Scientist: How does a small helical binder meet a surface where exposed leucine and isoleucine sit among positively charged side chains? The target is the CRISPR type III-B/RAMP module-associated protein Cmr5 from Pusillimonas noertemannii.

Target: MRFPFNQTTITQRAQRAYLQKAEKAMNQVLSRAEAKAADPVDIARADPNYNSLRDVLDAALLQAQGGKGAERHAKGDPFESQRMQSISRLLGSERGMAYQACKKVAEGLDLPTHQARVKELLGAINYIAGIVIYLEADQKGD

Starting minibinder: DDDDDDAREKFKKIIEKLTAIFSSEGVDDDDAEIVYVVLKDYLDKNNFSEDIAKKFFKTIGKLL

Colleague: Every structure and binding outcome here is a computed prediction, with no experimental measurement behind it. Substitutions are in the 64-residue binder, and all higher residue numbers belong to the target.

Scientist: Is K45Y, in the second helix, bad news for binding?

Colleague: Yes, the prediction is bad news. Lys45 hydrogen-bonds to the backbone of target Gly92, while tyrosine finds no lasting partner. The flexible lysine probably reaches that loop more easily than a rigid ring can.

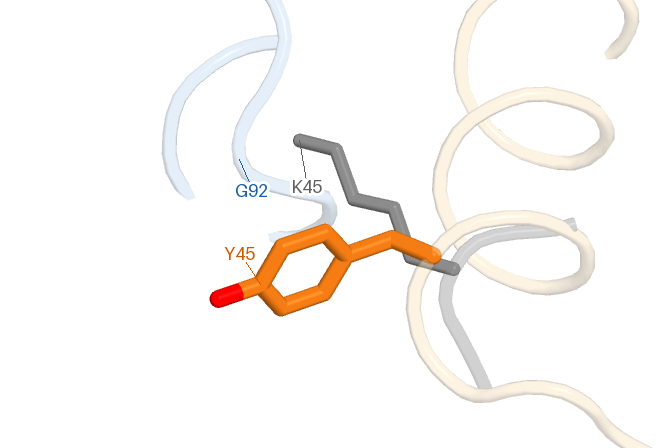
K45Y beside target Gly92, with the old side chain gray, the new one orange and target residues blue. The close-ups each come from a single predicted structure, whose polar contacts are dashed; the text goes by what most predictions agree on, which may be fewer bonds.

Scientist: Choose one label for I21V with Y42F: beneficial, detrimental or neutral.

Colleague: Detrimental, as modelled. In the first helix, Val21 keeps the backbone hydrogen bond to target Arg83 but loses isoleucine's packing against Arg83, Ser86 and Ile87. Phe42 rests on target Leu91 as tyrosine does. That points toward the shorter valine, though neither substitution is tested alone.

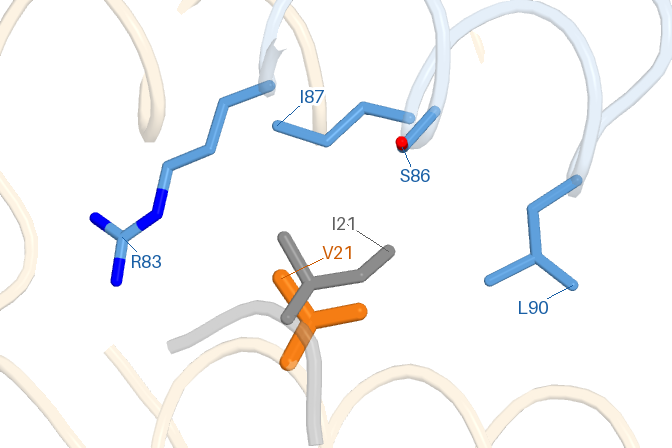
I21V with target Arg83, Ser86, Ile87 and Leu90.

Scientist: Might the variant with V38L and Y42M be expected to bind more poorly?

Colleague: Yes, poorer binding is expected. Val38, in the second helix, contacts target Leu91 and Ser93; leucine keeps Leu91 but trades Ser93 for Arg95 and Gly96. Binder Val37 loses those same partners, Ile34 loses target Met84, and Met42 only grazes Leu91. Crowding and the missing tyrosine ring could both contribute.

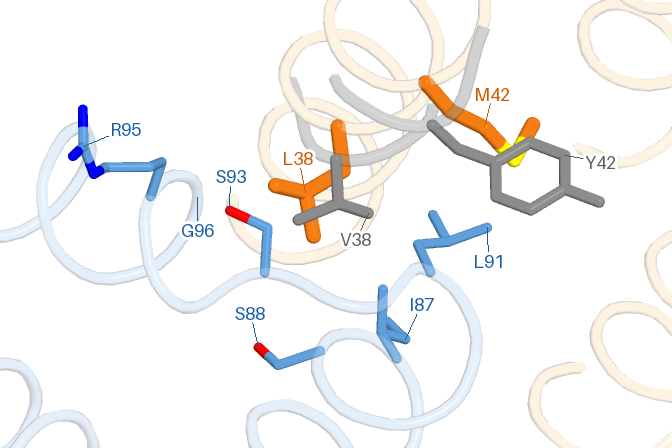
V38L and Y42M with target Leu91, Ser93, Arg95 and Gly96.

Scientist: Is it true that F11K with V35T binds more poorly than the starting design?

Colleague: No, it is predicted to bind more strongly and becomes the current lead. Position 11, in the first helix, makes no persistent target contact either way. Val35 lies against target Ile87, whereas threonine only brushes Ile87 and Leu91. These contacts do not explain the gain.

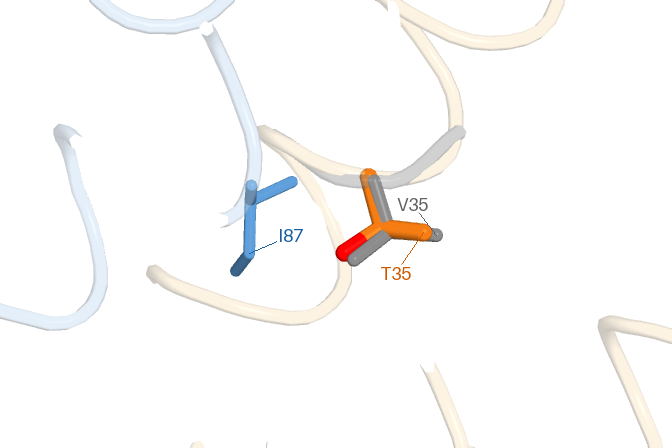
V35T beside target Ile87.

Scientist: Is adding V38A bad news?

Colleague: No, it is good news for predicted binding, and it is carried forward. Alanine keeps target Leu91 and gives up Ser93, while binder Asp30 gains a salt bridge to target Lys68. A smaller side chain may let the helix settle more comfortably against the target.

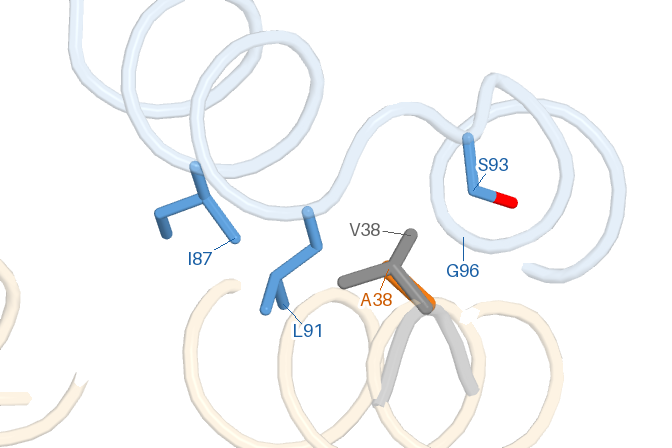
V38A with target Ile87, Leu91, Ser93 and Gly96.

Scientist: Is F22S with Y42S beneficial, detrimental or neutral?

Colleague: Strongly detrimental in the prediction. In the current lead, Phe22 lies against target Arg83 and Ile87, and Tyr42 covers Leu91. The variant cannot be placed reliably, so its contacts are unknown, but small polar serines would plausibly leave this hydrophobic patch uncovered.

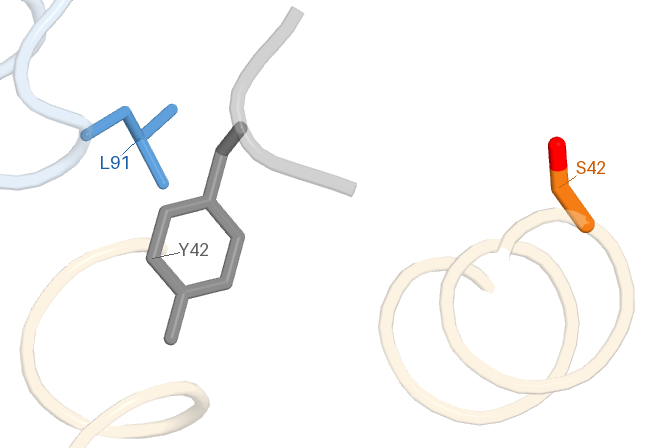
Y42S near target Leu91, with the variant laid onto the earlier design's pose.

Scientist: Might A38E with L39Y bind more poorly?

Colleague: Yes, far poorer binding is expected. Ala38 and Leu39 both touch target Leu91, and replacing them leaves no trustworthy bound arrangement. Burying a charge beside leucine could be costly, as could fitting in the larger tyrosine.

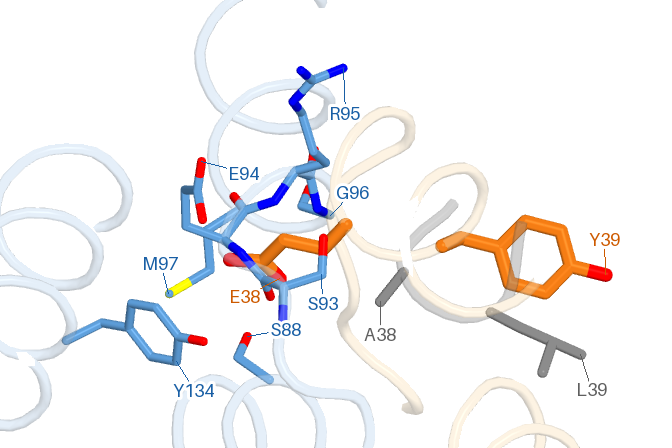
A38E and L39Y superimposed on the earlier pose, near target Ser88, Ser93, Arg95 and Gly96.

Scientist: Is it true that E25D with A38L binds more poorly than the current lead?

Colleague: Yes, by a large predicted margin. Glu25, in the binder's loop, contacts target Arg72 and hydrogen-bonds to the His73 backbone; aspartate instead meets Lys75 and makes a backbone hydrogen bond to Arg83. Leu38 reaches beyond Leu91 to Ile87, Ser88, Ser93, Arg95 and Gly96, and Asp30 gains Tyr127. Yet Ile14 loses Leu91, and the salt bridges from Asp30 to Lys68 and Asp31 to Arg72 disappear. Leucine may act as a wedge, although the loop change could also matter.

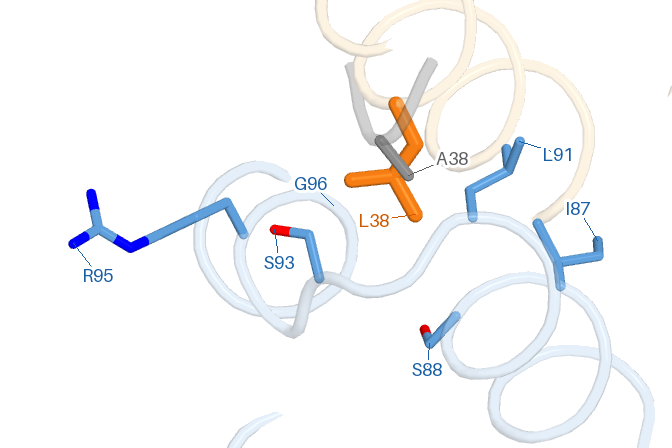
A38L among target Ile87, Ser88, Leu91, Ser93, Arg95 and Gly96.

Scientist: Does E25A with D31S spell bad news?

Colleague: Yes, very bad news for modelled binding. Asp31, in the second helix, forms salt bridges with target Arg72 and Arg83, and Glu25 also touches Arg72. The variant has no dependable placement, perhaps because removing both acids deprives these arginines of complementary charge.

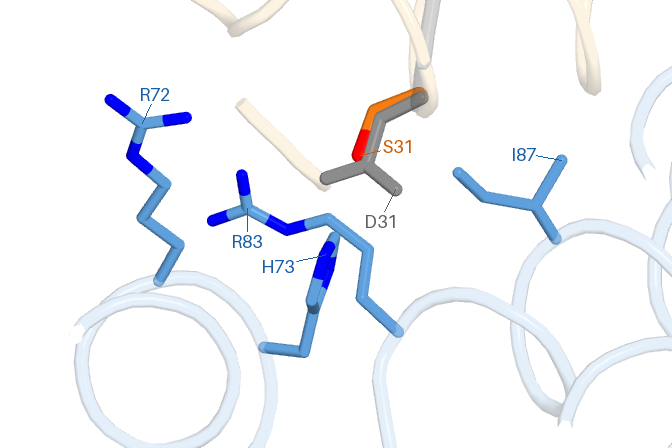
D31S with target Arg72, His73, Arg83 and Ile87.

Scientist: Which label fits A38Y: beneficial, detrimental or neutral?

Colleague: Detrimental, with a large predicted loss. Alanine's methyl group fits against target Leu91, while tyrosine yields no convincing complex. Together with the valine, leucine and glutamate results, this suggests there is little room here.

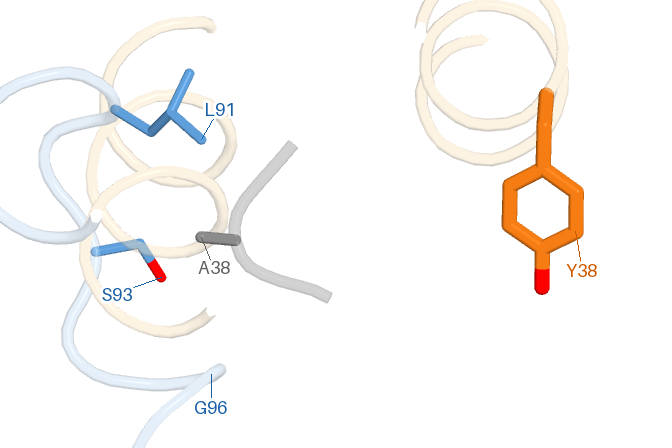
A38Y overlaid on the earlier pose, beside target Leu91, Ser93 and Gly96.

Scientist: Should we expect poorer binding from I21T with K45I?

Colleague: Yes, much poorer binding is predicted. Thr21 keeps its contacts with target Arg83 but loses Ser86 and Ile87, and the isoleucine side chain at 45 cannot hydrogen-bond to Gly92. Both losses echo earlier variants, so both may contribute.

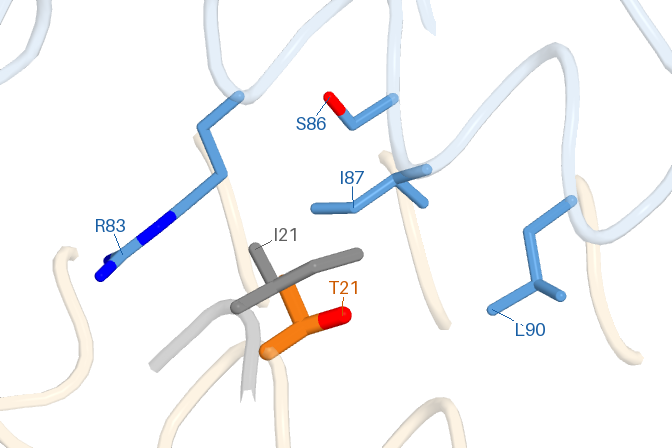
I21T with target Arg83, Ser86, Ile87 and Leu90.

Scientist: Is it true that L18H with E33K falls behind the current lead?

Colleague: Yes, far behind in computed binding. Leu18, in the first helix, rests on target Leu90. Glu33, in the second, contacts target Tyr99, hydrogen-bonds to Gln100 and pairs with Lys103. The variant's placement is uncertain, but histidine would bring polarity to a greasy contact, and lysine would face a like charge.

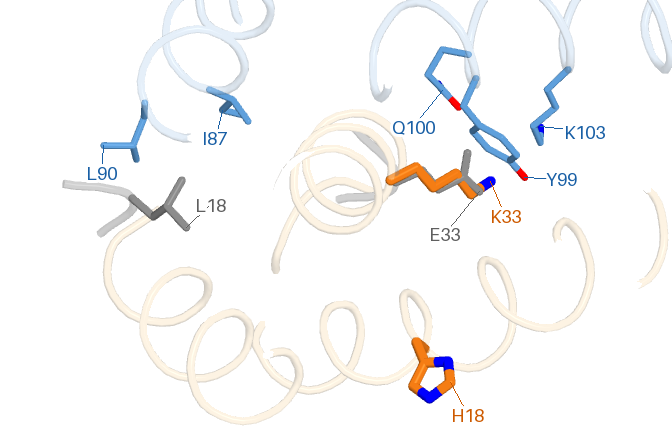
L18H and E33K with target Leu90, Tyr99, Gln100 and Lys103.

Scientist: Is S23G with D30E bad news?

Colleague: No, the prediction is good news, and this variant becomes the current lead. Loop position 23 has no stable target contact before or after. Glu30, in the second helix, keeps aspartate's contact with target Gln100 and salt bridge to Lys104. It gives up Lys68 but adds a hydrogen bond to Tyr127 and a backbone hydrogen bond to Gln100. Meanwhile Ile21 and Phe22 lose packing against Arg83, and Glu25 against Arg72. The longer acid may reach its partners better, though glycine could also help by relaxing the loop.

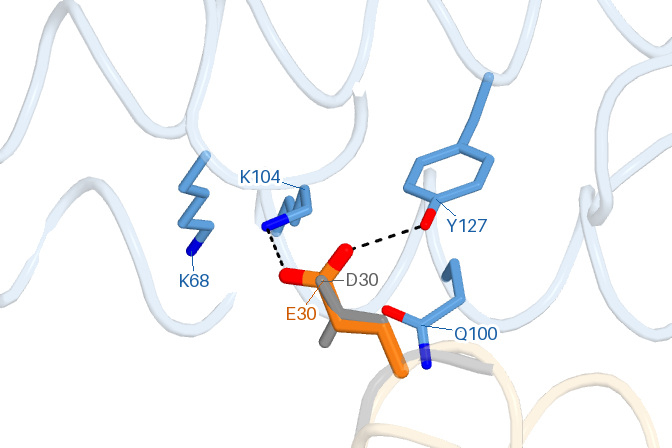
D30E with target Lys68, Gln100, Lys104 and Tyr127.

Scientist: Would you label F22W beneficial, detrimental or neutral?

Colleague: Detrimental, as computed. Tryptophan keeps the backbone hydrogen bond to target Arg83 but loses phenylalanine's contact with Ile87. Binder Asp31 also loses Ile87, although Ile21 gains Leu90. The larger ring probably fits less well around Ile87.

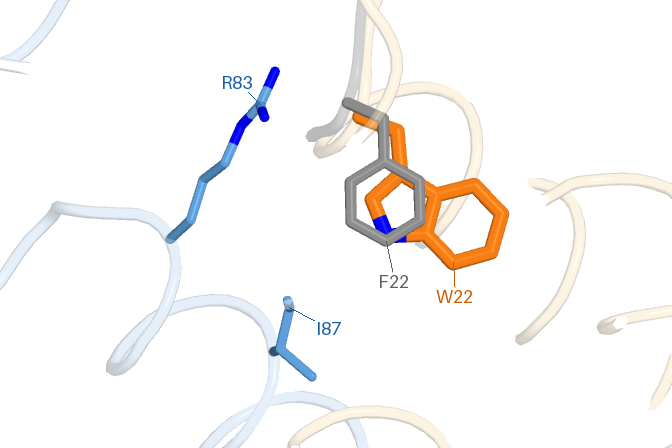
F22W beside target Arg83 and Ile87.

Scientist: Might E30F bind more poorly?

Colleague: Yes, far poorer binding is expected, and no reliable complex emerges. Phenylalanine cannot reproduce glutamate's salt bridge to target Lys104 or its hydrogen bond to Tyr127, which likely accounts for the loss.

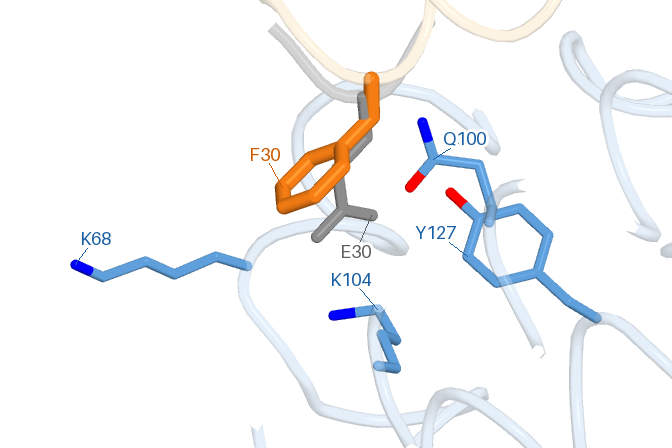
E30F with target Lys68, Gln100, Lys104 and Tyr127.

Scientist: Is it true that E25Q binds more poorly than the current lead?

Colleague: Yes, according to the prediction. Glu25 now only skims target His73 and Arg83, and glutamine lies just as lightly on Glu71, Arg72, Lys75 and Arg83. Binder Glu30 also loses its backbone hydrogen bond to Gln100. A negative charge may attract this basic region even without close contact.

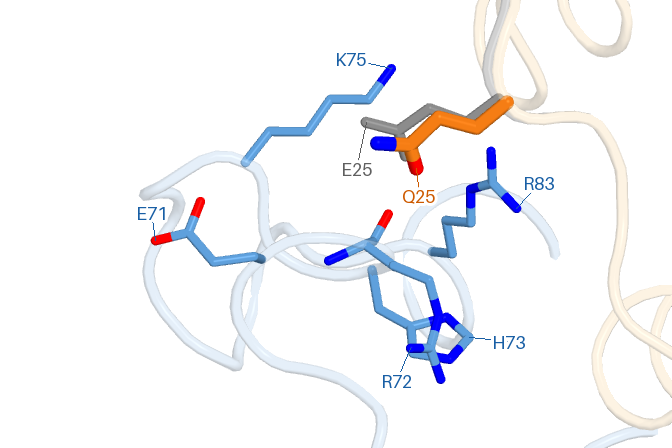
E25Q with target Glu71, Arg72, His73, Lys75 and Arg83.

Scientist: Is K17R with D28S bad news?

Colleague: Neither good nor bad: predicted binding is about the same, so the current lead stays. In the first helix, Arg17 leans on target Leu90 as lysine does, plausibly through a similar hydrocarbon stem. In the loop, Asp28 grazes target Arg83, while serine grazes Arg72 and His73. Glu30 again loses its backbone hydrogen bond to Gln100, so that bond seems not to be decisive.

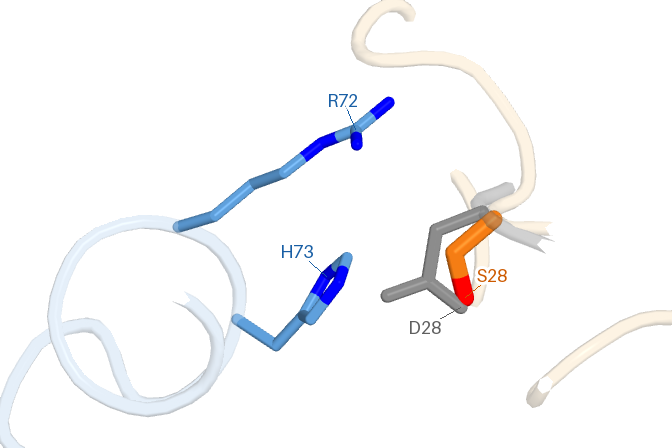
D28S near target Arg72 and His73.

Scientist: Which design comes out best overall?

Colleague: The one carrying F11K, S23G, D30E, V35T and V38A. It is predicted to bind far better than the start, with a confidently modelled interface.

Final sequence: DDDDDDAREKKKKIIEKLTAIFGSEGVDDEDAEITYVALKDYLDKNNFSEDIAKKFFKTIGKLL

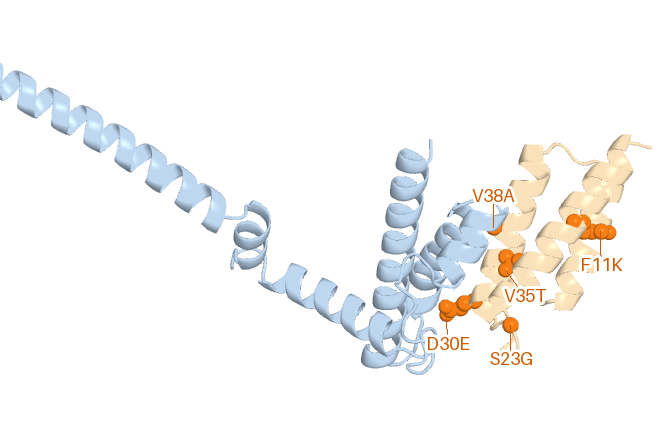
The final complex, with the target pale blue, the binder pale orange and side chains that differ from the start as orange spheres.

Scientist: What does this target want from a binder?

Colleague: The predictions favor hydrophobic cover for target Ile87, Leu90 and Leu91, supplied by binder Ile14, Leu18, Ile21, Phe22, Ile34, Leu39 and Tyr42, with Val37 extending the contact toward target Tyr99. Within that cover, they prefer a small alanine at 38.

Around it, they favor acids facing the target's positive charges: binder Glu30 toward Lys104, Asp31 toward Arg83, Glu33 toward Lys103, and Glu25 nearby in the loop. Binder Asp41 and Lys45 add hydrogen bonds to target Ser93 and Gly92.

Single substitutions argue against bulk at 38, tryptophan at 22, phenylalanine at 30, glutamine at 25 and tyrosine at 45. Paired substitutions suggest, less firmly, avoiding smaller or more polar side chains at 18, 21, 22 and 42, and keeping the negative charges at 31 and 33.